Interviewer: The target is a TrkA family potassium uptake protein from the Terrabacteria group, possibly a single domain. Its sequence: MSQSLYILVVGCGRLGAALANRLSQLGHSVVVVDINEAAFRALSSDFGGFQQVGDAAELSVLRQADIHRADALLAVTGEDTLNLMVAQVARMVFQVSYRYRLADSLWIFVAR

The starting design, a nanobody: EVQLVESGGGLVQAGGSLRLSCVASGITVADEALAWYRQPPGNERDWVATIVEDDIKYADSVKGRFTVSRDNAKNTLYLQMNSLEPEDTATYYCWDLFYMIWGQGTLVTVSS

Co-folded model of the target and the binder:
Amino acid sequence: MSQSLYILVVGCGRLGAALANRLSQLGHSVVVVDINEAAFRALSSDFGGFQQVGDAAELSVLRQADIHRADALLAVTGEDTLNLMVAQVARMVFQVSYRYRLADSLWIFVAR
Amino acid sequence: EVQLVESGGGLVQAGGSLRLSCVASGITVADEALAWYRQPPGNERDWVATIVEDDIKYADSVKGRFTVSRDNAKNTLYLQMNSLEPEDTATYYCWDLFYMIWGQGTLVTVSS
């Protein structure tokens, strides 16, 4: 079994939803985190992952999303400060093997 | 097999323009999250621009001078670079988020 990853998407605005929908379509296990439950309406009707309401600035929310098991994390909220904070947590958890930038404050972290 | 092939680099005078191409195979450009990066001589790769669906983001250093576009019929991503400066000298890379692949790069040299 190749290519099925566990991926954590932090932020379910337009960009986060687009990424989560496609990752789910590609067969990955996706958990999407957003503080606003209404944001999950942007997910497609055939989205096969999980939705978690919570403030990603709280470590307990990231732990409930099982960040320690994640193969990748996308910090793609609409708030720069939150993205930076989530990025710092991801660096500590993944011991960052790879990171990719989608914008000034938008990041992808990939574990080994 | 998924491949990205950049072309269009070359030597150009400061103030000039170039258009870079990234031809994709094995994927449909319109369905992907794609980015341009550049690597100046002796430095790390720097993010330039990202396109996901119709959402396009640019690094501050290129905003207003560079434009990203797609040609779906040719399965190609473009980077139009105007008002080029010597600091834009770099190898330019196309990158796909979902497959985590790079093209081989195309060298742009901007002379004063």

With residues numbered sequentially along each chain, how does it sit?

Designer: Across helices and strands. In the binder's CDR3, Phe98 lies against the target's helical Leu19, Arg22, Leu23 and Leu26, while Trp95, Leu97 and Met100 cover the strands. Binder Tyr37 and Thr50 hydrogen bond to the backbone of target Arg101 and Leu102, and CDR1 meets target Arg22. These structures and all the outcomes are computed predictions, with nothing measured experimentally.

Interviewer: What happens with Asp31His, Leu97Gly, Phe98Met and Tyr99His together?

Designer: Asp31 has a backbone hydrogen bond with target Arg22, Leu97 touches target Leu102 and Ile108, Phe98 covers the helix, and Tyr99 grazes it. Predicted binding is greatly reduced, and no reliable pose emerges. Losing hydrophobic bulk in CDR3 may be responsible, though no substitution is isolated.

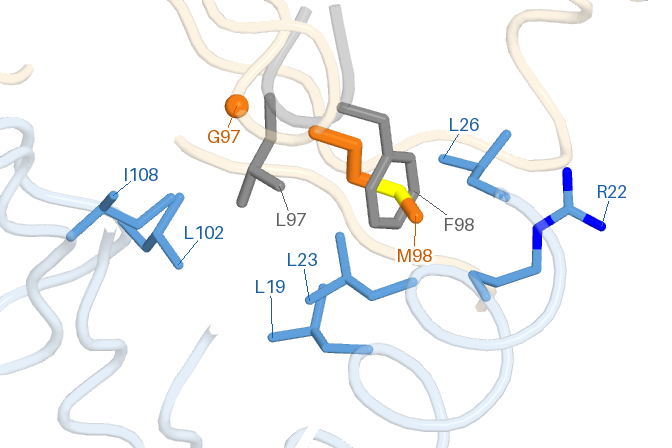
Phe98Met and Leu97Gly near target Leu19, Arg22, Leu102 and Ile108, with old side chains gray, new ones orange and target residues blue. Only one of the repeated predictions is pictured each time, with dashes for its possible hydrogen bonds; only those that persist from model to model count as bonds in the text.

Interviewer: And Asp54Tyr, in CDR2?

Designer: Asp54 only brushes target Arg14. Predicted binding is essentially unchanged, so the starting design remains the parent. Tyrosine also just brushes Arg14, apparently adding little, although binder Glu53 gains contact with target Ala18.

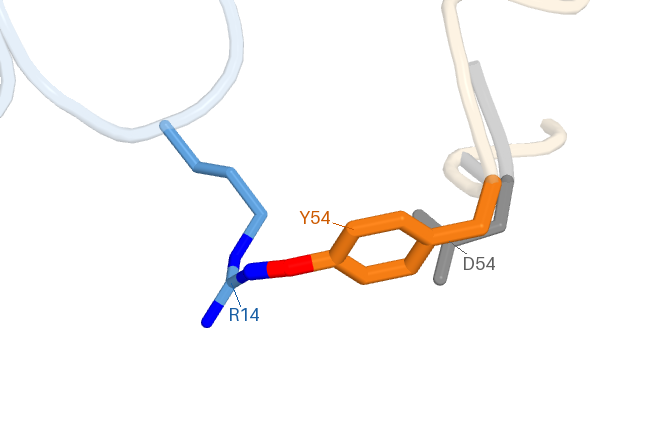
Asp54Tyr beside target Arg14.

Interviewer: What does Leu97Met do?

Designer: Leu97 rests on target Leu102 and Ile108. The variant scores below the parent. Methionine is hydrophobic too, but more flexible; without a trustworthy pose, the contacts offer no explanation.

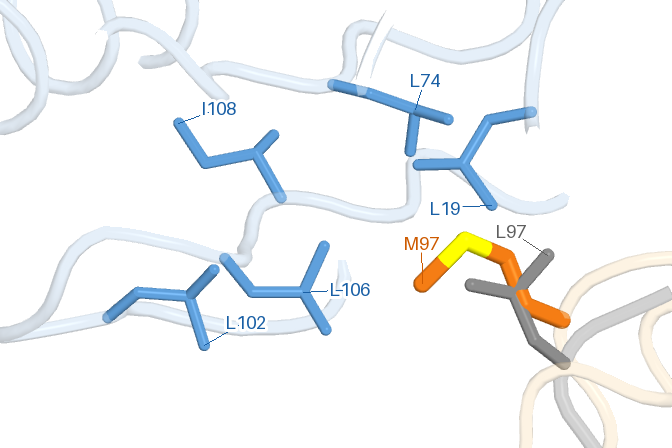
Leu97Met among target Leu19, Leu74, Leu102, Leu106 and Ile108.

Interviewer: How about Ala30Val, Asp55Gly, Lys57Tyr and Phe98Leu?

Designer: Ala30 has no lasting contact, Asp55 grazes target Leu15, Lys57 lies on target Ala103 and Leu106, and Phe98 covers the helix. The predicted effect is negative, and the placement becomes uncertain. Leucine may fill the helical patch less well than phenylalanine, but the other substitutions could contribute.

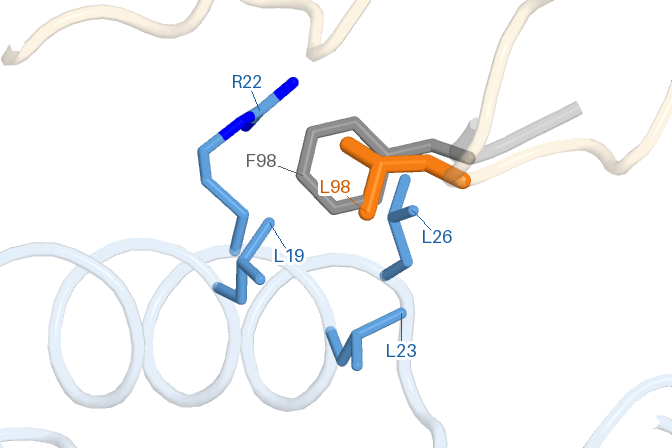
Phe98Leu facing target Leu19, Arg22, Leu23 and Leu26.

Interviewer: What about Asp55Met alone?

Designer: Asp55 is at the edge of target Leu15. This substitution is predicted to strengthen binding greatly, and the variant becomes the parent. Met55 packs against both Arg14 and Leu15 of the target. A long, uncharged side chain probably suits the leucine and the arginine's hydrocarbon stem better than a carboxylate, which is costly to strip of water.

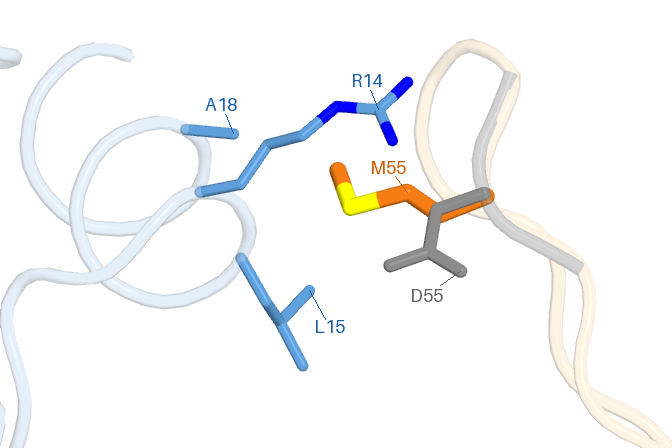
Asp55Met beside target Arg14, Leu15 and Ala18.

Interviewer: How does Trp95Phe fare on that parent?

Designer: Trp95 sits against target Tyr100 and Ile108. Predicted binding is reduced. Phe95 makes no consistent contact, although binder Leu97 picks up target Leu19. The smaller ring probably covers the strand surface less well.

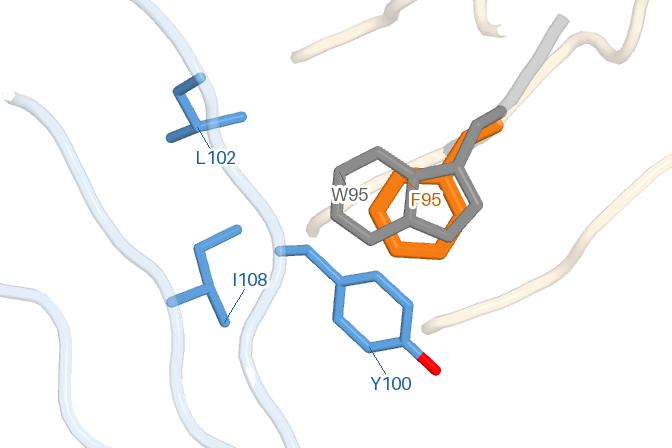
Trp95Phe near target Tyr100, Leu102 and Ile108.

Interviewer: Suppose Trp95Phe comes with Glu32His, Glu53Trp and Phe98Ile?

Designer: Besides Trp95's strand contacts, that alters Glu32's salt bridge to target Arg22, Glu53's slight touch on target Ala18, and Phe98's helix packing. The variant scores far below the parent, with no dependable pose. Giving up a charge pair while shrinking aromatic residues plausibly removes too much support.

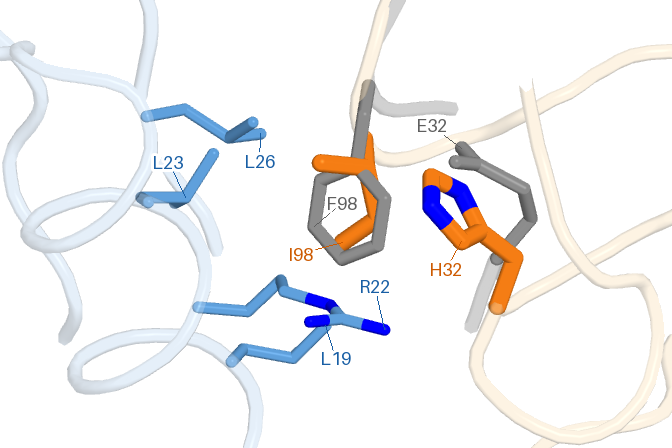
Phe98Ile and Glu32His around target Leu19, Arg22, Leu23 and Leu26.

Interviewer: And Asp54Gly, Met55Glu, Lys57Tyr and Tyr99Arg?

Designer: In this parent, Asp54 forms a salt bridge with target Arg14. Met55 covers target Arg14 and Leu15, Lys57 meets target Ala103 and Leu106, and Tyr99 skims target Leu26. The predicted effect is strongly negative. The pose shifts, Gly54 and Glu55 make no stable contact, and Tyr57 keeps only Ala103. Arg99 packs on Leu26 but brings positive charge near target Arg22. Both lost packing and repulsion could matter.

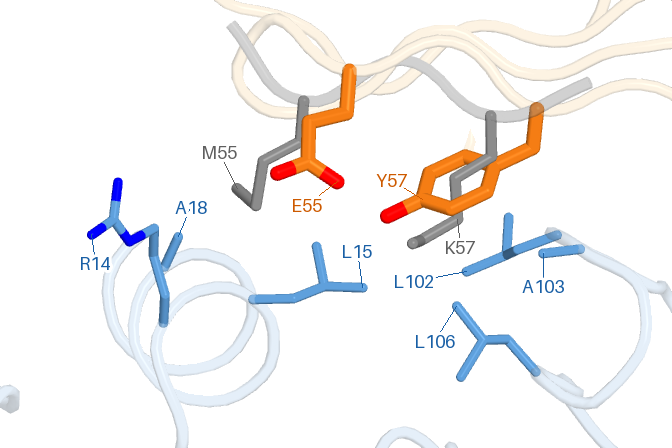
Lys57Tyr and Met55Glu near target Arg14, Leu15, Ala103 and Leu106.

Interviewer: What does Asp31Leu do in CDR1?

Designer: Asp31 meets target Arg22 through a backbone hydrogen bond. Predicted binding is improved, and this variant becomes the parent. Leu31 packs against Arg22, probably along its nonpolar stem. An arginine offers a packing surface as well as a charge, and binder Glu32 already supplies an acidic partner.

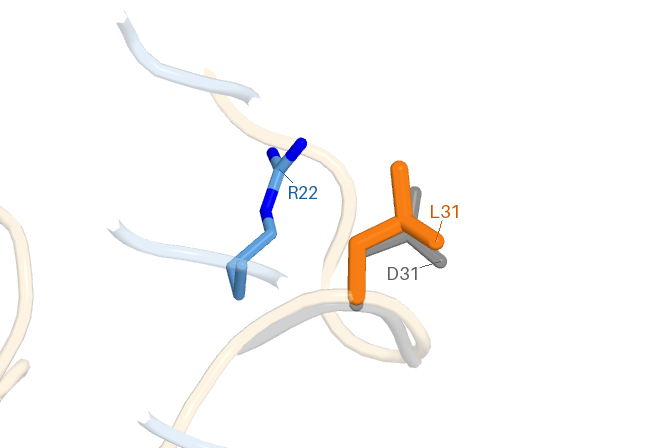
Asp31Leu beside target Arg22.

Interviewer: What about Glu53Asp?

Designer: Glu53 makes only marginal contact with target Ala18. The substitution is predicted to weaken binding sharply. Asp53 keeps the charge and the same faint contact, so the contacts don't explain the drop.

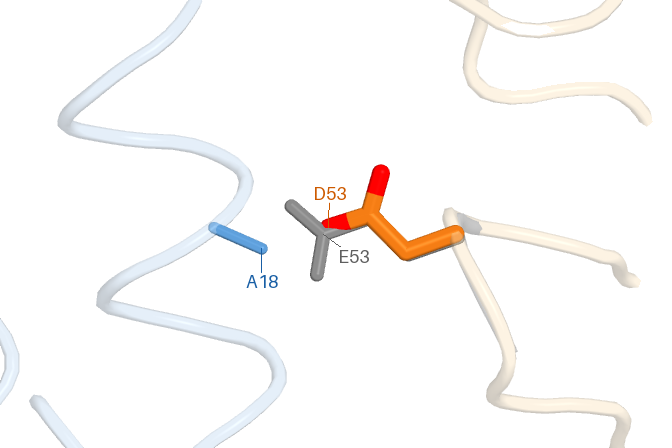
Glu53Asp beside target Ala18.

Interviewer: And next door, Asp54Ile?

Designer: In the current parent, Asp54 just grazes target Arg14. Predicted binding is greatly reduced. Ile54 has no regular contact, binder Leu31 loses its packing on target Arg22, and binder Lys57 loses target Leu106. Tyrosine is tolerated here in the starting design, so charge loss alone is a doubtful explanation. Isoleucine's branching near the backbone may disturb the loop.

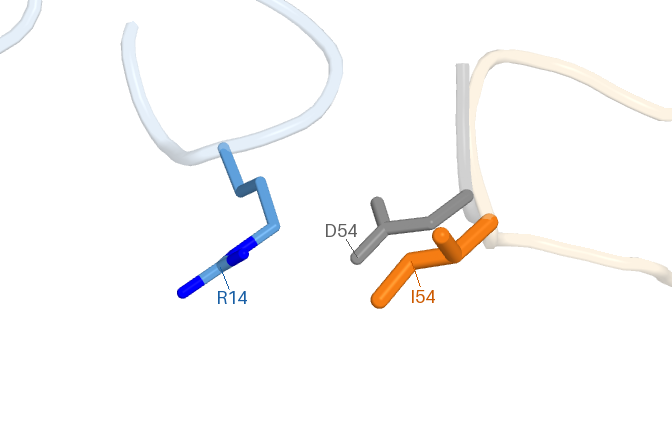
Asp54Ile beside target Arg14.

Interviewer: How do Leu31Val, Thr50Met, Glu53Thr and Trp95Leu fare together?

Designer: On the target, Leu31 touches Arg22, Thr50 packs on Leu102 and hydrogen bonds to its backbone, Glu53 brushes Ala18, and Trp95 covers Tyr100 and Ile108. This variant scores far below the parent. Met50 touches target Leu15 and Leu102 but loses the hydrogen bond. Val31 hardly reaches Arg22, Thr53 still only brushes Ala18, and Leu95 and Lys57 lose their packing. These losses probably add up.

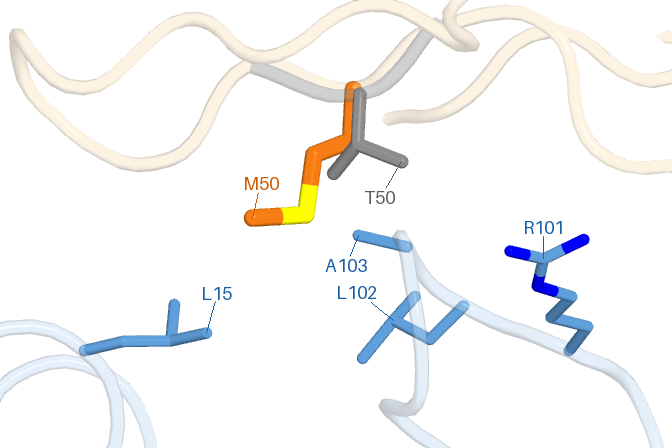
Thr50Met near target Leu15, Arg101, Leu102 and Ala103.

Interviewer: What of Ala30Ser, Ile56Thr, Lys57Tyr and Leu97Met?

Designer: Ala30 and Ile56 have no persistent contacts. Lys57 lies on target Ala103 and Leu106, and Leu97 on target Leu102 and Ile108. The predicted effect is positive, so all four pass into the new parent. Tyr57 adds target Leu15, Met97 adds target Leu19 and Leu74, and binder Trp47 gains target Asp104. Ser30 and Thr56 stay clear of the target.

Broader hydrophobic coverage between helix and strands is a plausible reason. Yet Leu97Met alone scores below the starting design, and Lys57Tyr appears in lower-scoring combinations, so any benefit seems to depend on context and no single substitution earns the credit.

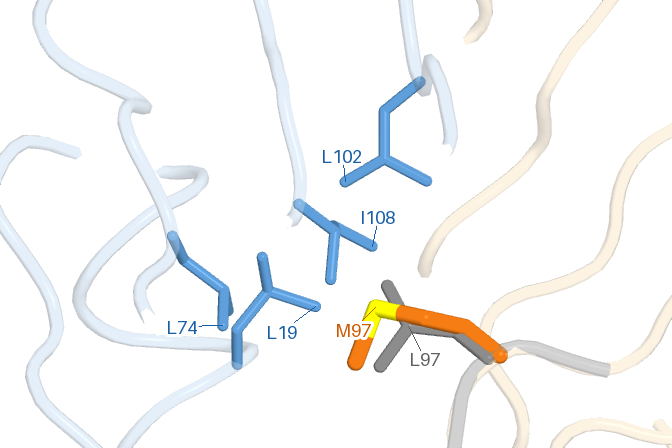
Leu97Met among target Leu19, Leu74, Leu102 and Ile108.

Interviewer: What does Trp95Tyr do now?

Designer: Trp95 here rests on target Tyr100. The variant is predicted to weaken binding. Tyr95 keeps that contact, but binder Met100 loses its own with target Tyr100, and binder Glu53 leaves target Ala18. Tryptophan's bulk may help position the surrounding interface.

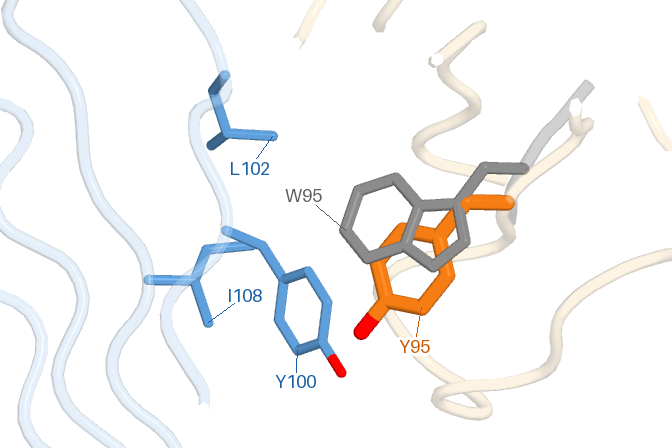
Trp95Tyr near target Tyr100, Leu102 and Ile108.

Interviewer: And Glu53Pro, Tyr57Arg, Phe98Leu and Tyr99Asn?

Designer: On the target, Glu53 touches Ala18, Tyr57 spans Leu15, Ala103 and Leu106, Phe98 covers the helix, and Tyr99 skims Leu26. Predicted binding is reduced by a wide margin. The binder docks elsewhere, with Arg57 forming a salt bridge to target Glu79 and a hydrogen bond to target Thr81, and Pro53 and Leu98 meeting target Met92. These contacts apparently cannot replace the aromatic packing at the original site.

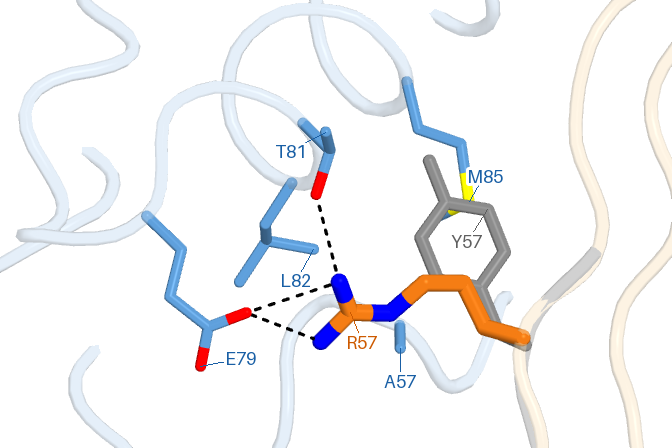
Tyr57Arg near target Ala57, Glu79, Thr81, Leu82 and Met85, with the old binder laid onto the new pose.

Interviewer: How does Trp95Phe fare on the current parent?

Designer: It again replaces the tryptophan lying on target Tyr100. Predicted binding is reduced. This time Phe95 does touch Tyr100, which suggests that aromatic contact alone is insufficient and the larger ring system matters.

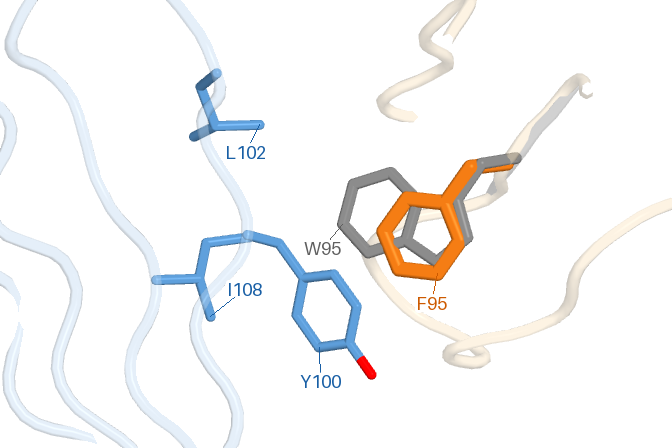
Trp95Phe beside target Tyr100, Leu102 and Ile108.

Interviewer: What about Thr50Val, Val52Phe, Tyr57Ser and Phe98Asp?

Designer: On the target, Thr50 hydrogen bonds to the Leu102 backbone, Val52 touches Leu15 and Leu19, Tyr57 spans Leu15, Ala103 and Leu106, and Phe98 covers the helix. The variant scores below the parent. In a different pose, Val50 meets target Phe109, Phe52 lies on the helix, and Ser57 hydrogen bonds to the backbone of target Arg112. Asp98 forms a salt bridge with target Arg22 but leaves Leu19 and Leu23, probably a poor trade on this hydrophobic patch.

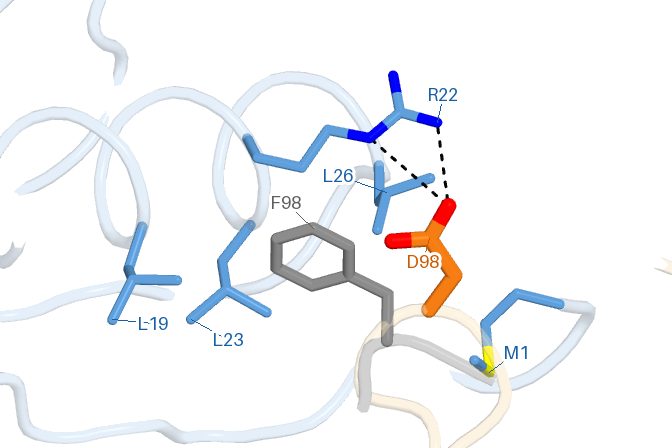
Phe98Asp near target Leu19, Arg22, Leu23 and Leu26.

Interviewer: Which design comes out best overall?

Designer: The one carrying Ala30Ser, Asp31Leu, Asp55Met, Ile56Thr, Lys57Tyr and Leu97Met. Its predicted binding is greatly improved over the start, and its interface is modelled with confidence.

Its sequence: EVQLVESGGGLVQAGGSLRLSCVASGITVSLEALAWYRQPPGNERDWVATIVEDMTYYADSVKGRFTVSRDNAKNTLYLQMNSLEPEDTATYYCWDMFYMIWGQGTLVTVSS

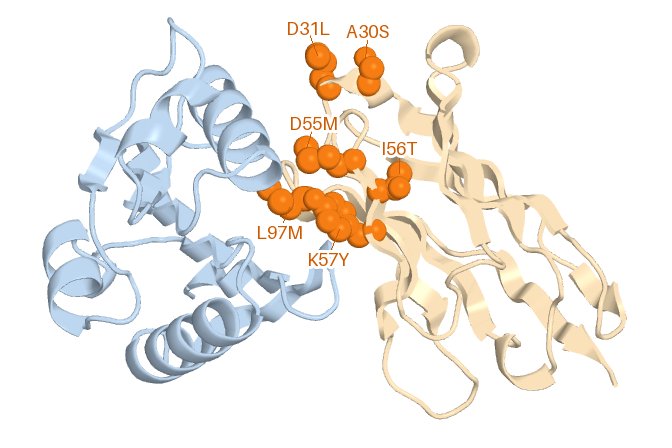
The whole final complex, with the target pale blue, the binder pale orange and side chains that differ from the start as orange spheres.

Interviewer: So what does this target want from a binder?

Designer: The predictions favor broad hydrophobic coverage of its helices and strands. The clearest gains come from nonpolar side chains replacing aspartates: binder Met55 on target Arg14 and Leu15, and binder Leu31 on target Arg22. Binder Trp95, on target Tyr100, outscores both smaller aromatics. Binder Phe98 seems suited to target Leu19, Leu23 and Leu26, though it only ever changes alongside other residues. Binder Tyr57 and Met97 extend the coverage, but are favored only in combination.

The best model also keeps salt bridges from binder Glu32 to target Arg22 and binder Asp54 to target Arg14, and hydrogen bonds from binder Tyr37, Trp47 and Thr50 to the backbone of target Arg101 and Leu102.

The predictions argue against shrinking Trp95, shortening Glu53 to aspartate, or putting isoleucine at binder position 54. Less certainly, they discourage positive charge near target Arg22 and trading the aromatic residues at binder positions 57 and 98 for small or charged ones.